# Side-chain recognition between a minibinder and a nucleotidyltransferase family protein

The target was a nucleotidyltransferase family protein from Rhodothermus marinus.

Target sequence: MQTNTVELAEVLRQAVAILKAFGVRKVVLFGSAARGKPEISLQLGDLDLACEGLPATRFFEALGRLLRTLPIPVDLIDLEDPALPQTLRARVLQEGIILYEEDTPDAASVGN

Starting binder sequence: PTREELNMVKGYYQKQLRRFASYERQLKVAGGERYRITLNMKNYVKEMIRRLEIYIPAVDRMLQ

This is the structural model for those sequences.
Amino acid sequence: MQTNTVELAEVLRQAVAILKAFGVRKVVLFGSAARGKPEISLQLGDLDLACEGLPATRFFEALGRLLRTLPIPVDLIDLEDPALPQTLRARVLQEGIILYEEDTPDAASVGN
Amino acid sequence: PTREELNMVKGYYQKQLRRFASYERQLKVAGGERYRITLNMKNYVKEMIRRLEIYIPAVDRMLQ
């Protein structure tokens, strides 16, 4: 079981595209792949992803779409889950790599 | 969701239940600040187990 760097980048692009379609505001890669050992993560199975902006009612659907579409298993953590300990959230954000973050709209464009 | 997606989500939930059950067994409390961090993780792990034990039968009912 071997996966090269090009395949990982493509998997990550697909994951971001899927999560963006569900309205996610932020996607973070964490775990082994974020620490610079992507071949170990892919060889051992799971790709660790975290997100903000995914409505709780859509988590199940987004997870199913990721699992069906991506060639490797993924873990998905909702960073806005009230049950998530602050220490775990902080670790994910500290160790992770932001793959996508929605730009803050220009104040004039928001039209307040 | 498709039947394929439902089966994959069920497999994911079953895997997560095994992982969180293992975490629960491993989480022994030490004193001080480690105790507070461990207690927060114990509460999270218990909540995730509780959710997964609801979700898995719910997915099974959808698979019929």

All structures and binding effects described here were computed, and none was measured.

## Along the binder's two helices

The first step combined Y12M/R19Y/Y44I. Binder Y12 had rested against target L63, L67 and D75 and hydrogen-bonded to the backbone of L76. Binder R19 had formed salt bridges with target D46 and D75, and binder Y44 had covered target A83, L84 and P85. In predicted binding, the variant was far inferior to the starting design, which remained the running best. It could not be placed reliably on the target. Two aromatic rings and a charge had gone at once, so no single substitution could be blamed.

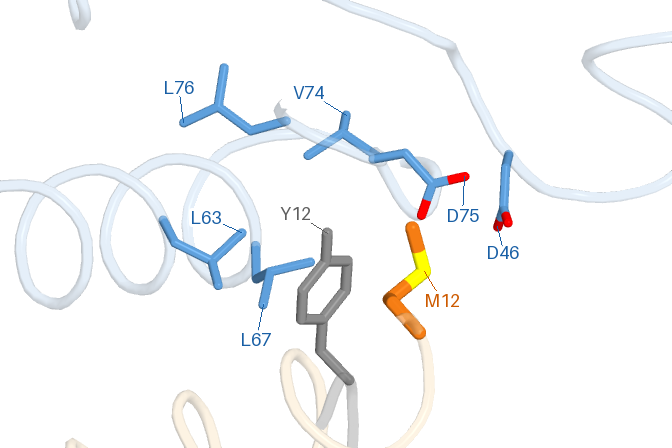
Y12M overlaid on the earlier pose near target L63, L67, D75 and L76, with the old side chain in gray, the new one in orange and target residues in blue. Here and below, any dashes link polar atoms that lie close in one sampled model; the text goes by what most predictions agree on, which may be fewer bonds.

E4N removed a negative charge from the binder's first helix, where the glutamate had lain against target R68. After this substitution, the predicted affinity was much higher, and the variant became the running best. N4 itself made no lasting contact, but the binder settled differently. Its P1 moved from target F60 to E61, and its Q16 met target L44 and hydrogen-bonded to that residue's backbone. The binder's Y12 hydrogen bond and its K15 salt bridge to target D46 were lost. The benefit probably came through this repositioning, though the contacts did not show what caused it.

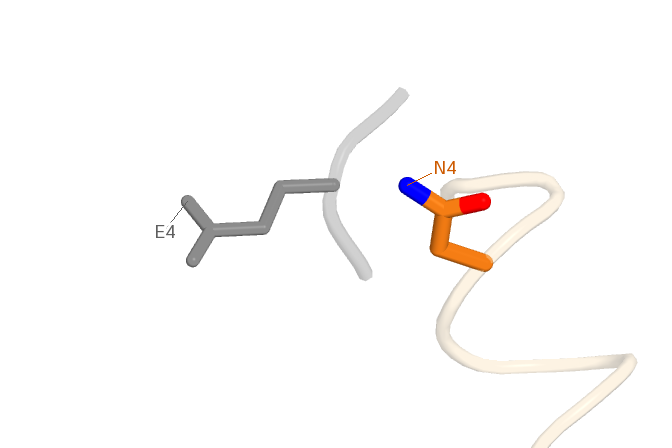
E4N, with the old binder overlaid on the new pose and no target residue near enough to draw.

V9H/I37D/L52I changed binder residues that had touched target L63, L42 and F60, respectively. As far as predicted binding went, the combination was severely detrimental, and it was dropped. No dependable binding arrangement emerged. Histidine and aspartate brought polar groups to positions facing leucines, a plausible cost, but their effects could not be separated from that of L52I.

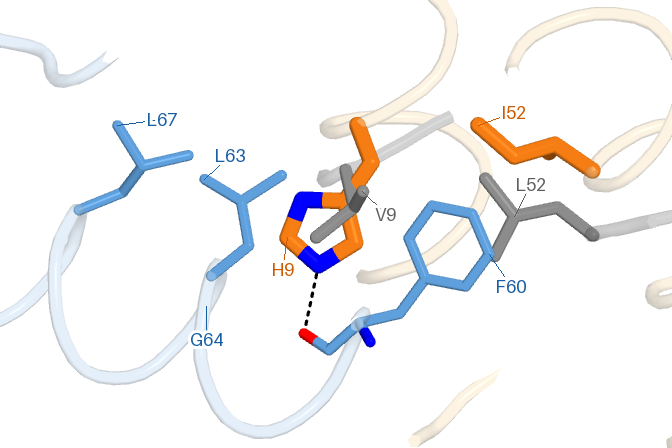
V9H and L52I near target F60, L63, G64 and L67.

## Around target P85 and L44

Y44I was then tried alone, replacing the binder ring that lay over target A83, L84 and P85. The computed verdict was strongly detrimental, and the tyrosine stayed. Again the model found no convincing placement. Aromatic faces stack well against proline, and a short, branched isoleucine probably could not cover the same surface. This substitution might have sufficed to undo the first step as well.

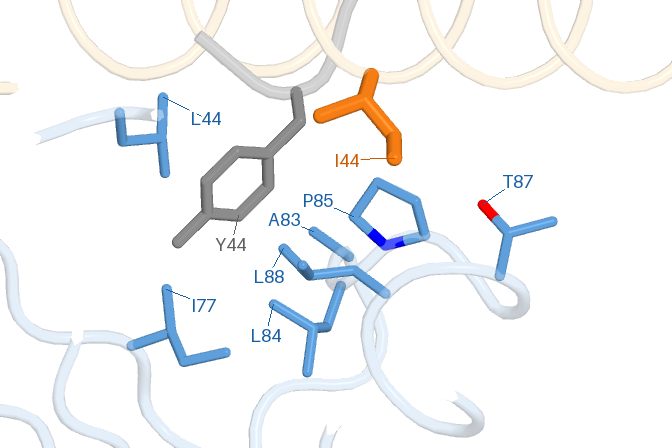
Y44I overlaid on the earlier pose near target A83, L84, P85 and L88.

M8G/Q16F/Y23L altered the binder's first helix. M8 had contacted target L67 and R68, Q16 had touched and hydrogen-bonded to target L44, and Y23 had no regular partner. The combination hurt predicted binding badly and was set aside. G8 and L23 made no persistent contact, while F16 still touched target L44 but could not supply the hydrogen bond. The binder moved, and its F20, I37 and M41 lost their hold on target L44 and L42. Glycine's poor helix propensity may have added to these losses.

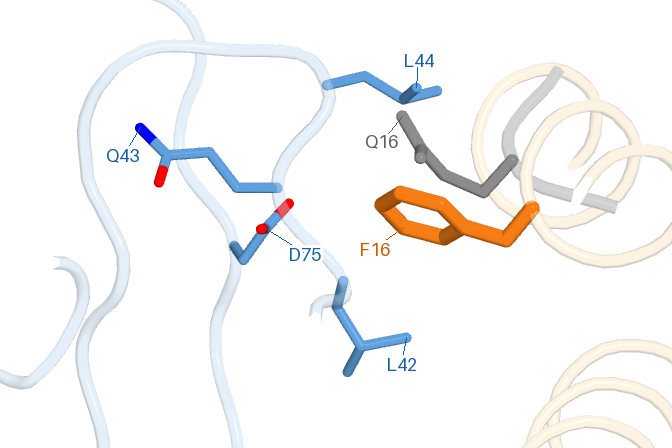
Q16F near target L42, Q43, L44 and D75.

N40F enlarged a binder residue that had only grazed target P85. It presumably made the binder inferior to the running best, and it was not kept. The new ring lay against target P85 and T87, but binder M8 lost target L67 and binder Q16 lost target L44. Extra bulk on the second helix seemed to have been accommodated at the expense of the first.

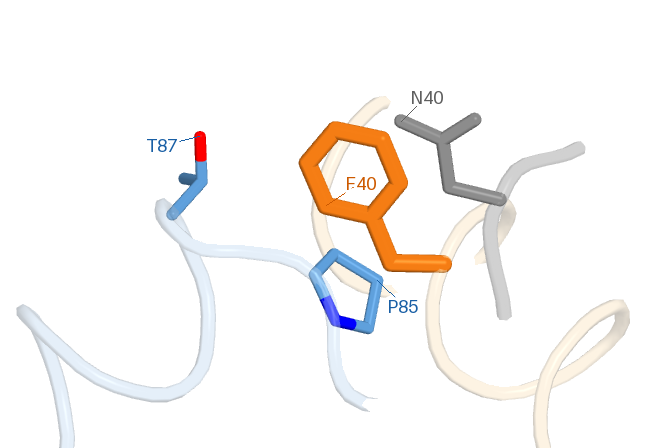
N40F beside target P85 and T87.

R19G removed a binder side chain that, in the current pose, hydrogen-bonded to the backbone of target Q43. The modelled affinity was lower afterward, so the arginine was retained. G19 made no regular contact. Binder I37, N40 and Y44 gained contacts with target R91, T87 and I77, respectively, whereas binder E5, L6 and M8 gave up interactions with target R65, F60 and L67. The lost hydrogen bond and a more flexible first helix probably outweighed the gains.

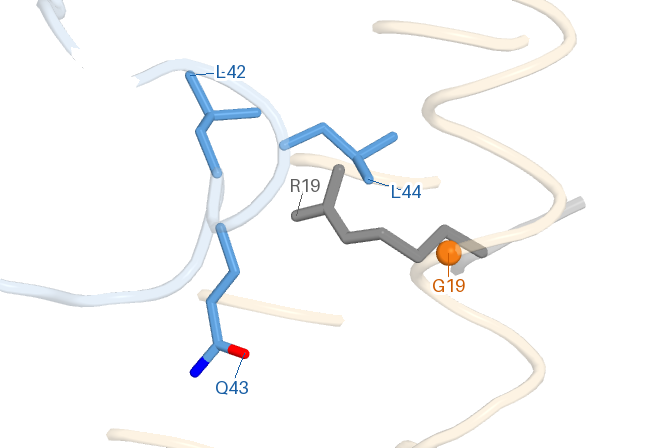
R19G near target L42, Q43 and L44.

I37V trimmed one carbon from the binder residue that touched target L42. For predicted binding it was highly detrimental, and the running best stood. Valine no longer held that contact, the hydrogen bonds from binder Q16 and R19 to the target backbone disappeared, and binder P1 left target E61. Isoleucine's reach may have steadied this edge of the interface.

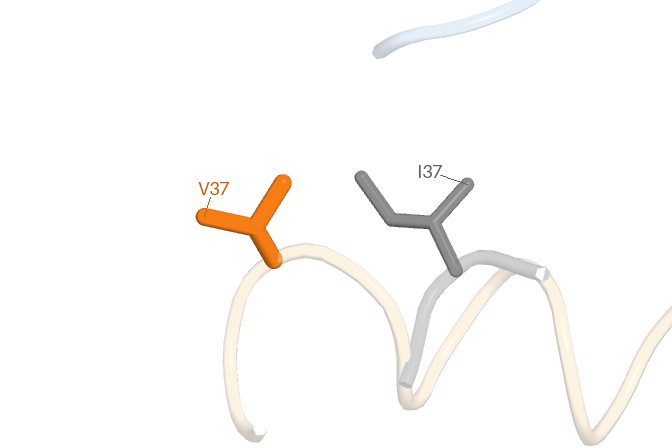
I37V, with the old binder overlaid on the new pose and no target residue near enough to draw.

## Target F60 and the binder's amino-terminal end

M48I exchanged one nonpolar binder residue for another where methionine had met target F60. The modelled verdict was strongly detrimental, and M48 was kept. Isoleucine still touched F60, but binder L6 and Y13 no longer did, and binder Y55 lost a hydrogen bond to the backbone of target T57. A flexible, unbranched chain probably fitted this crowded site better than one branching close to the backbone.

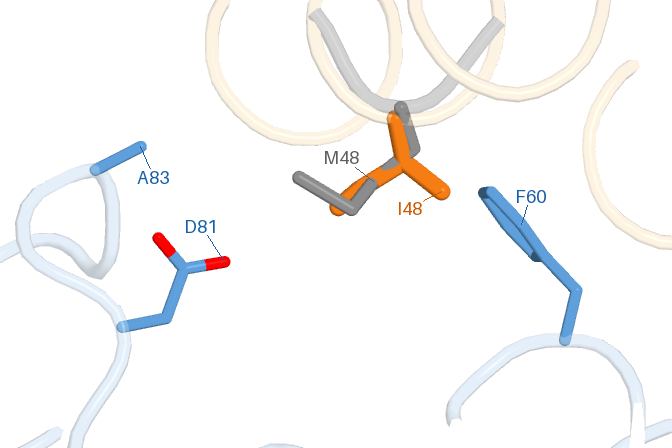
M48I near target F60, D81 and A83.

P1H replaced the binder's first residue, which had rested on target E61. It neither helped nor hurt predicted binding appreciably and was not adopted. Histidine found no stable partner, suggesting that the proline's contact had contributed little, as is common at a mobile chain end.

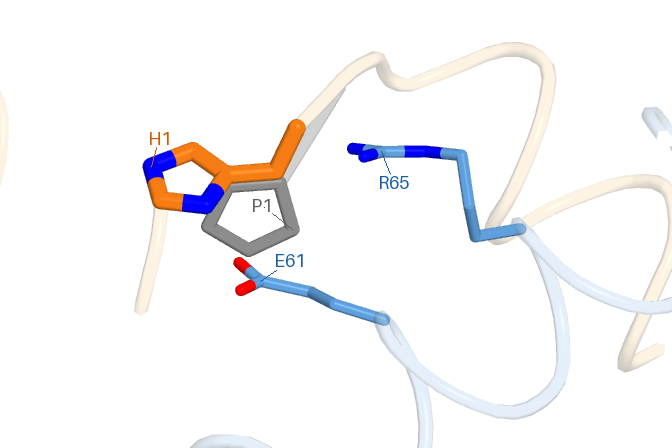
P1H near target E61 and R65.

R51T shortened a binder residue that had both leaned on target F60 and formed a salt bridge with target D81. The variant was predicted to be far inferior to the running best and was discarded. Its position on the target could not be established with confidence. Arginine offers a long hydrocarbon stem for an aromatic neighbor and a charged tip for a carboxylate, and threonine probably could replace neither.

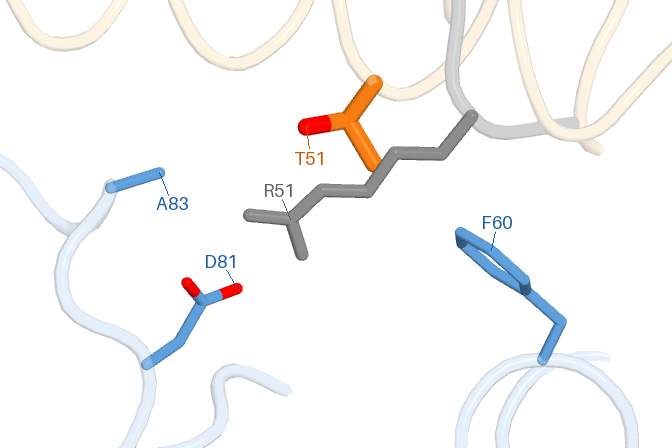
R51T overlaid on the earlier pose near target F60, D81 and A83.

M8K put a positive charge where the binder's methionine had touched target L67 and R68. The expected affinity was about the same, and the running best was unchanged. Lysine kept the L67 contact but not that with R68, while binder L6 lost target F60 and binder Y55 lost its hydrogen bond. Lysine's hydrocarbon stem apparently stood in adequately for methionine.

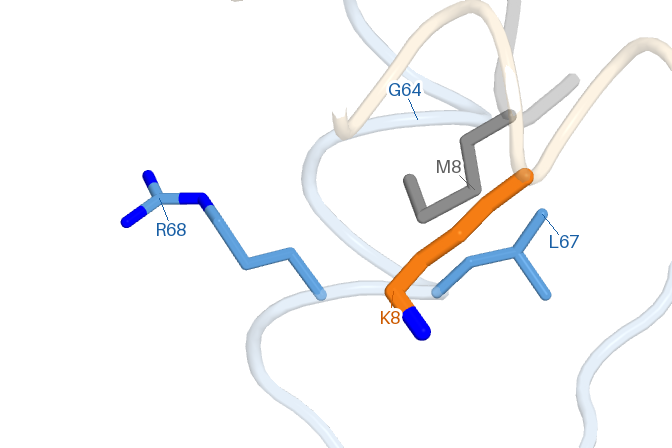
M8K near target G64, L67 and R68.

## The patches at target P85 and L67

Y44W enlarged the binder ring over target A83, L84 and P85. As far as predicted binding went, it was beneficial, and it joined E4N in the running best. Tryptophan kept target L84 and P85, released A83, and reached I77 and L88. The broader aromatic face probably buried more of this nonpolar patch, in keeping with the poor result for isoleucine. The gain came although binder L6 lost target F60 and binder Y55 lost its hydrogen bond.

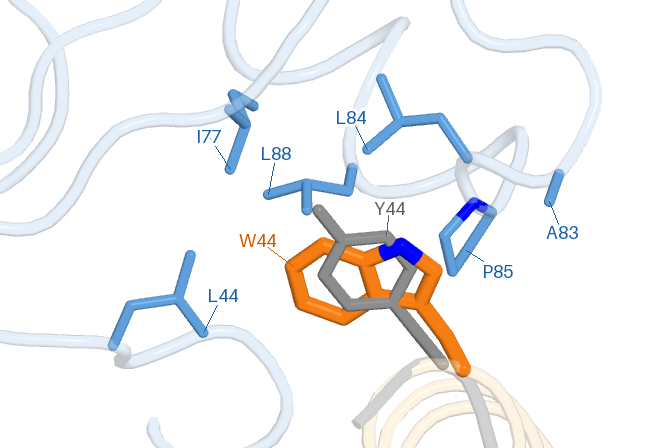
Y44W among target I77, A83, L84, P85 and L88.

M8F/F20A/L52M changed binder residues that had contacted target L67 and R68, target L44, and target F60, respectively. The computed verdict was beneficial, and all three were carried forward. F8 and M52 kept their predecessors' partners, while A20 made no lasting contact. The binder took up a new position, in which its K15 and R19 formed salt bridges with target D46 and D75 and its W44 touched target D81. Binder E5 lost its salt bridge to target R68, and binder V9 and Y13 left target L63 and F60. The new charge pairs may have supplied the gain, but no one substitution could be credited.

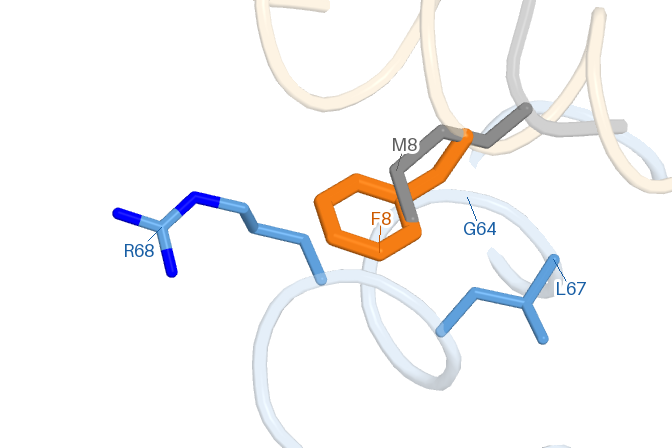
M8F near target G64, L67 and R68.

## From target R68 across to D75 and F60

N4D restored a negative charge at a binder position that only brushed target R68. It hurt predicted binding greatly, and the asparagine remained. Aspartate stayed just as marginal to R68, yet the binder moved. Its E5 lost close contact with target G64 and R65, and its K15 lost the salt bridge to target D46, although binder V9, Y12 and Y13 gained interactions. Both acidic residues tried here had fared worse than asparagine, suggesting that the charge favored a poorer placement. The local contacts did not explain why.

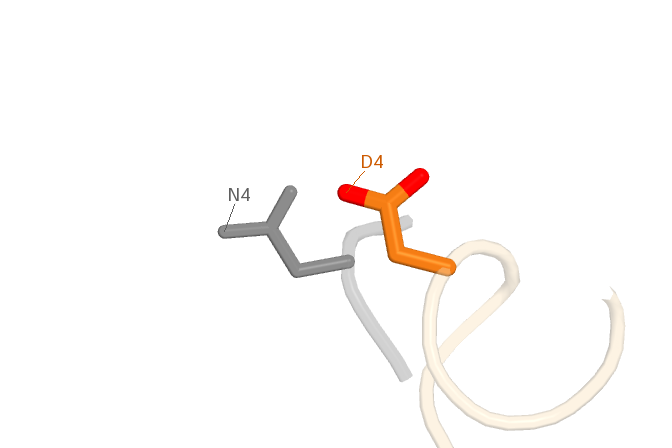
N4D, with the old binder overlaid on the new pose and no target residue near enough to draw.

Y12M, now tried alone, removed a binder ring that touched target L63, L67 and D75 and hydrogen-bonded to D75. It presumably left the binder on par with the running best, and it was not taken up. Methionine retained only the L67 contact. The tyrosine's other interactions thus seemed dispensable in this background, perhaps because a hydrogen bond to an exposed carboxylate gains little over one to water.

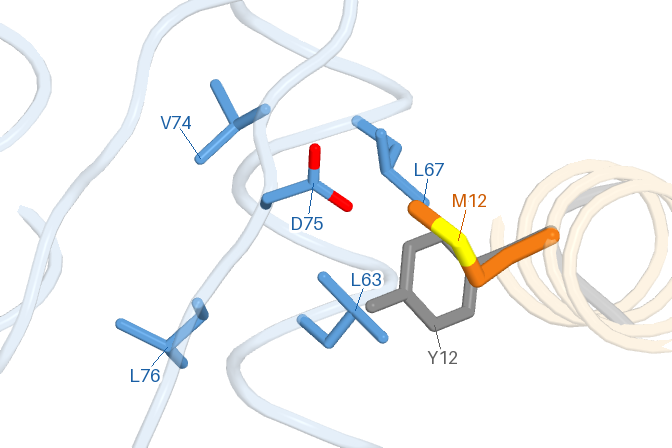
Y12M near target L63, L67, V74, D75 and L76.

F8K/Q16F/W44Y involved both binder helices. F8 had lain against target L67 and R68, Q16 had skimmed target D75, and W44 had covered target D81, A83, L84 and P85. The predicted affinity was essentially the same, so the running best was retained. K8 kept both partners, F16 remained peripheral, and Y44 held all but D81. Binder Y12 gained a hydrogen bond to the backbone of target L76. Either tryptophan's advantage had narrowed in this pose or the other substitutions offset its removal.

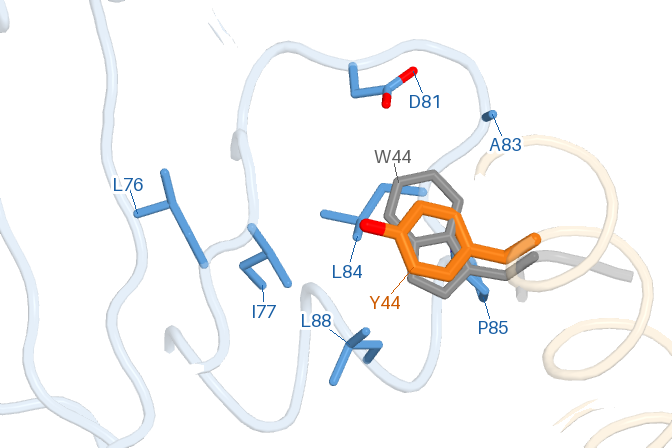
W44Y near target D81, A83, L84, P85 and L88.

M52L returned the original residue to a binder position touching target F60. For modelled binding it was neutral, and M52 stayed. Leucine kept the F60 contact, binder E5 regained its salt bridge to target R68, and binder W44 reached target L88. Either nonpolar chain evidently served, so the earlier gain from M8F/F20A/L52M probably owed little to L52M.

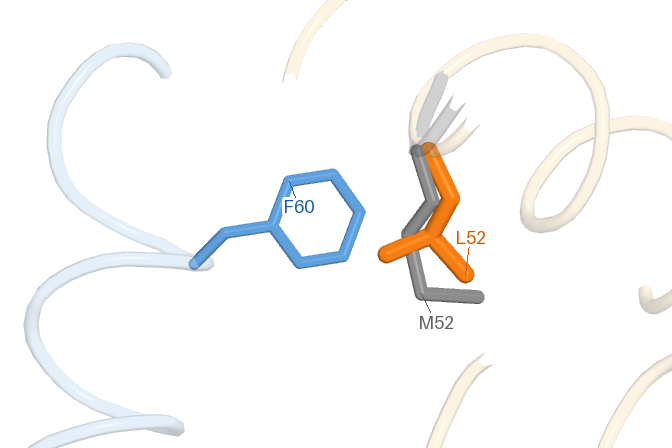
M52L beside target F60.

## The interface as a whole

The best design overall carried E4N/M8F/F20A/Y44W/L52M. It was predicted to bind far better than the starting design, with a confidently modelled interface.

Final binder sequence: PTRNELNFVKGYYQKQLRRAASYERQLKVAGGERYRITLNMKNWVKEMIRRMEIYIPAVDRMLQ

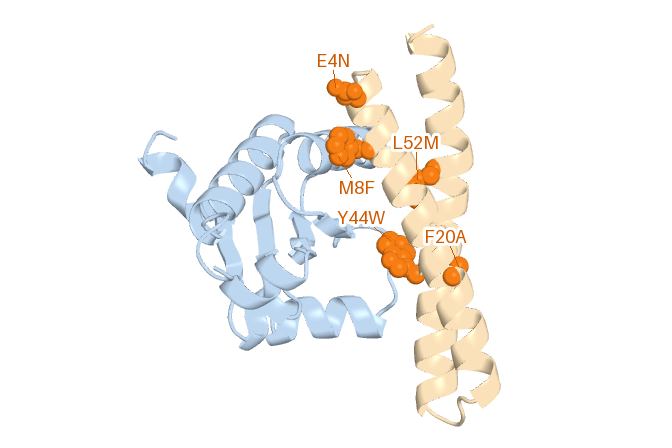
The final complex, with the target in pale blue, the binder in pale orange and side chains that differ from the start as orange spheres.

The predictions favored a binder whose second helix covered two nonpolar sites. Target L84 and P85 called for an aromatic ring at binder position 44, with tryptophan ahead of tyrosine when compared alone. Target F60 suited methionine at binder position 48, leucine or methionine at 52, and an arginine at 51 that also paired with target D81.

On the first helix, the predictions favored neutral asparagine over an acid at position 4. Positions 8 and 12, facing target L67, were more tolerant: methionine, phenylalanine or lysine served at 8, and tyrosine or methionine at 12. Binder E5, K15 and R19 complemented the charges of target R65, D46 and D75 in the final model.

The predictions argued against residues that branch next to the backbone at binder positions 44, 48 and 51. In the earlier pose, they also disfavored glycine at 19, valine at 37 and phenylalanine at 40. A new local contact was no assurance of improvement, since outcomes often appeared to depend on how the whole binder sat on the target.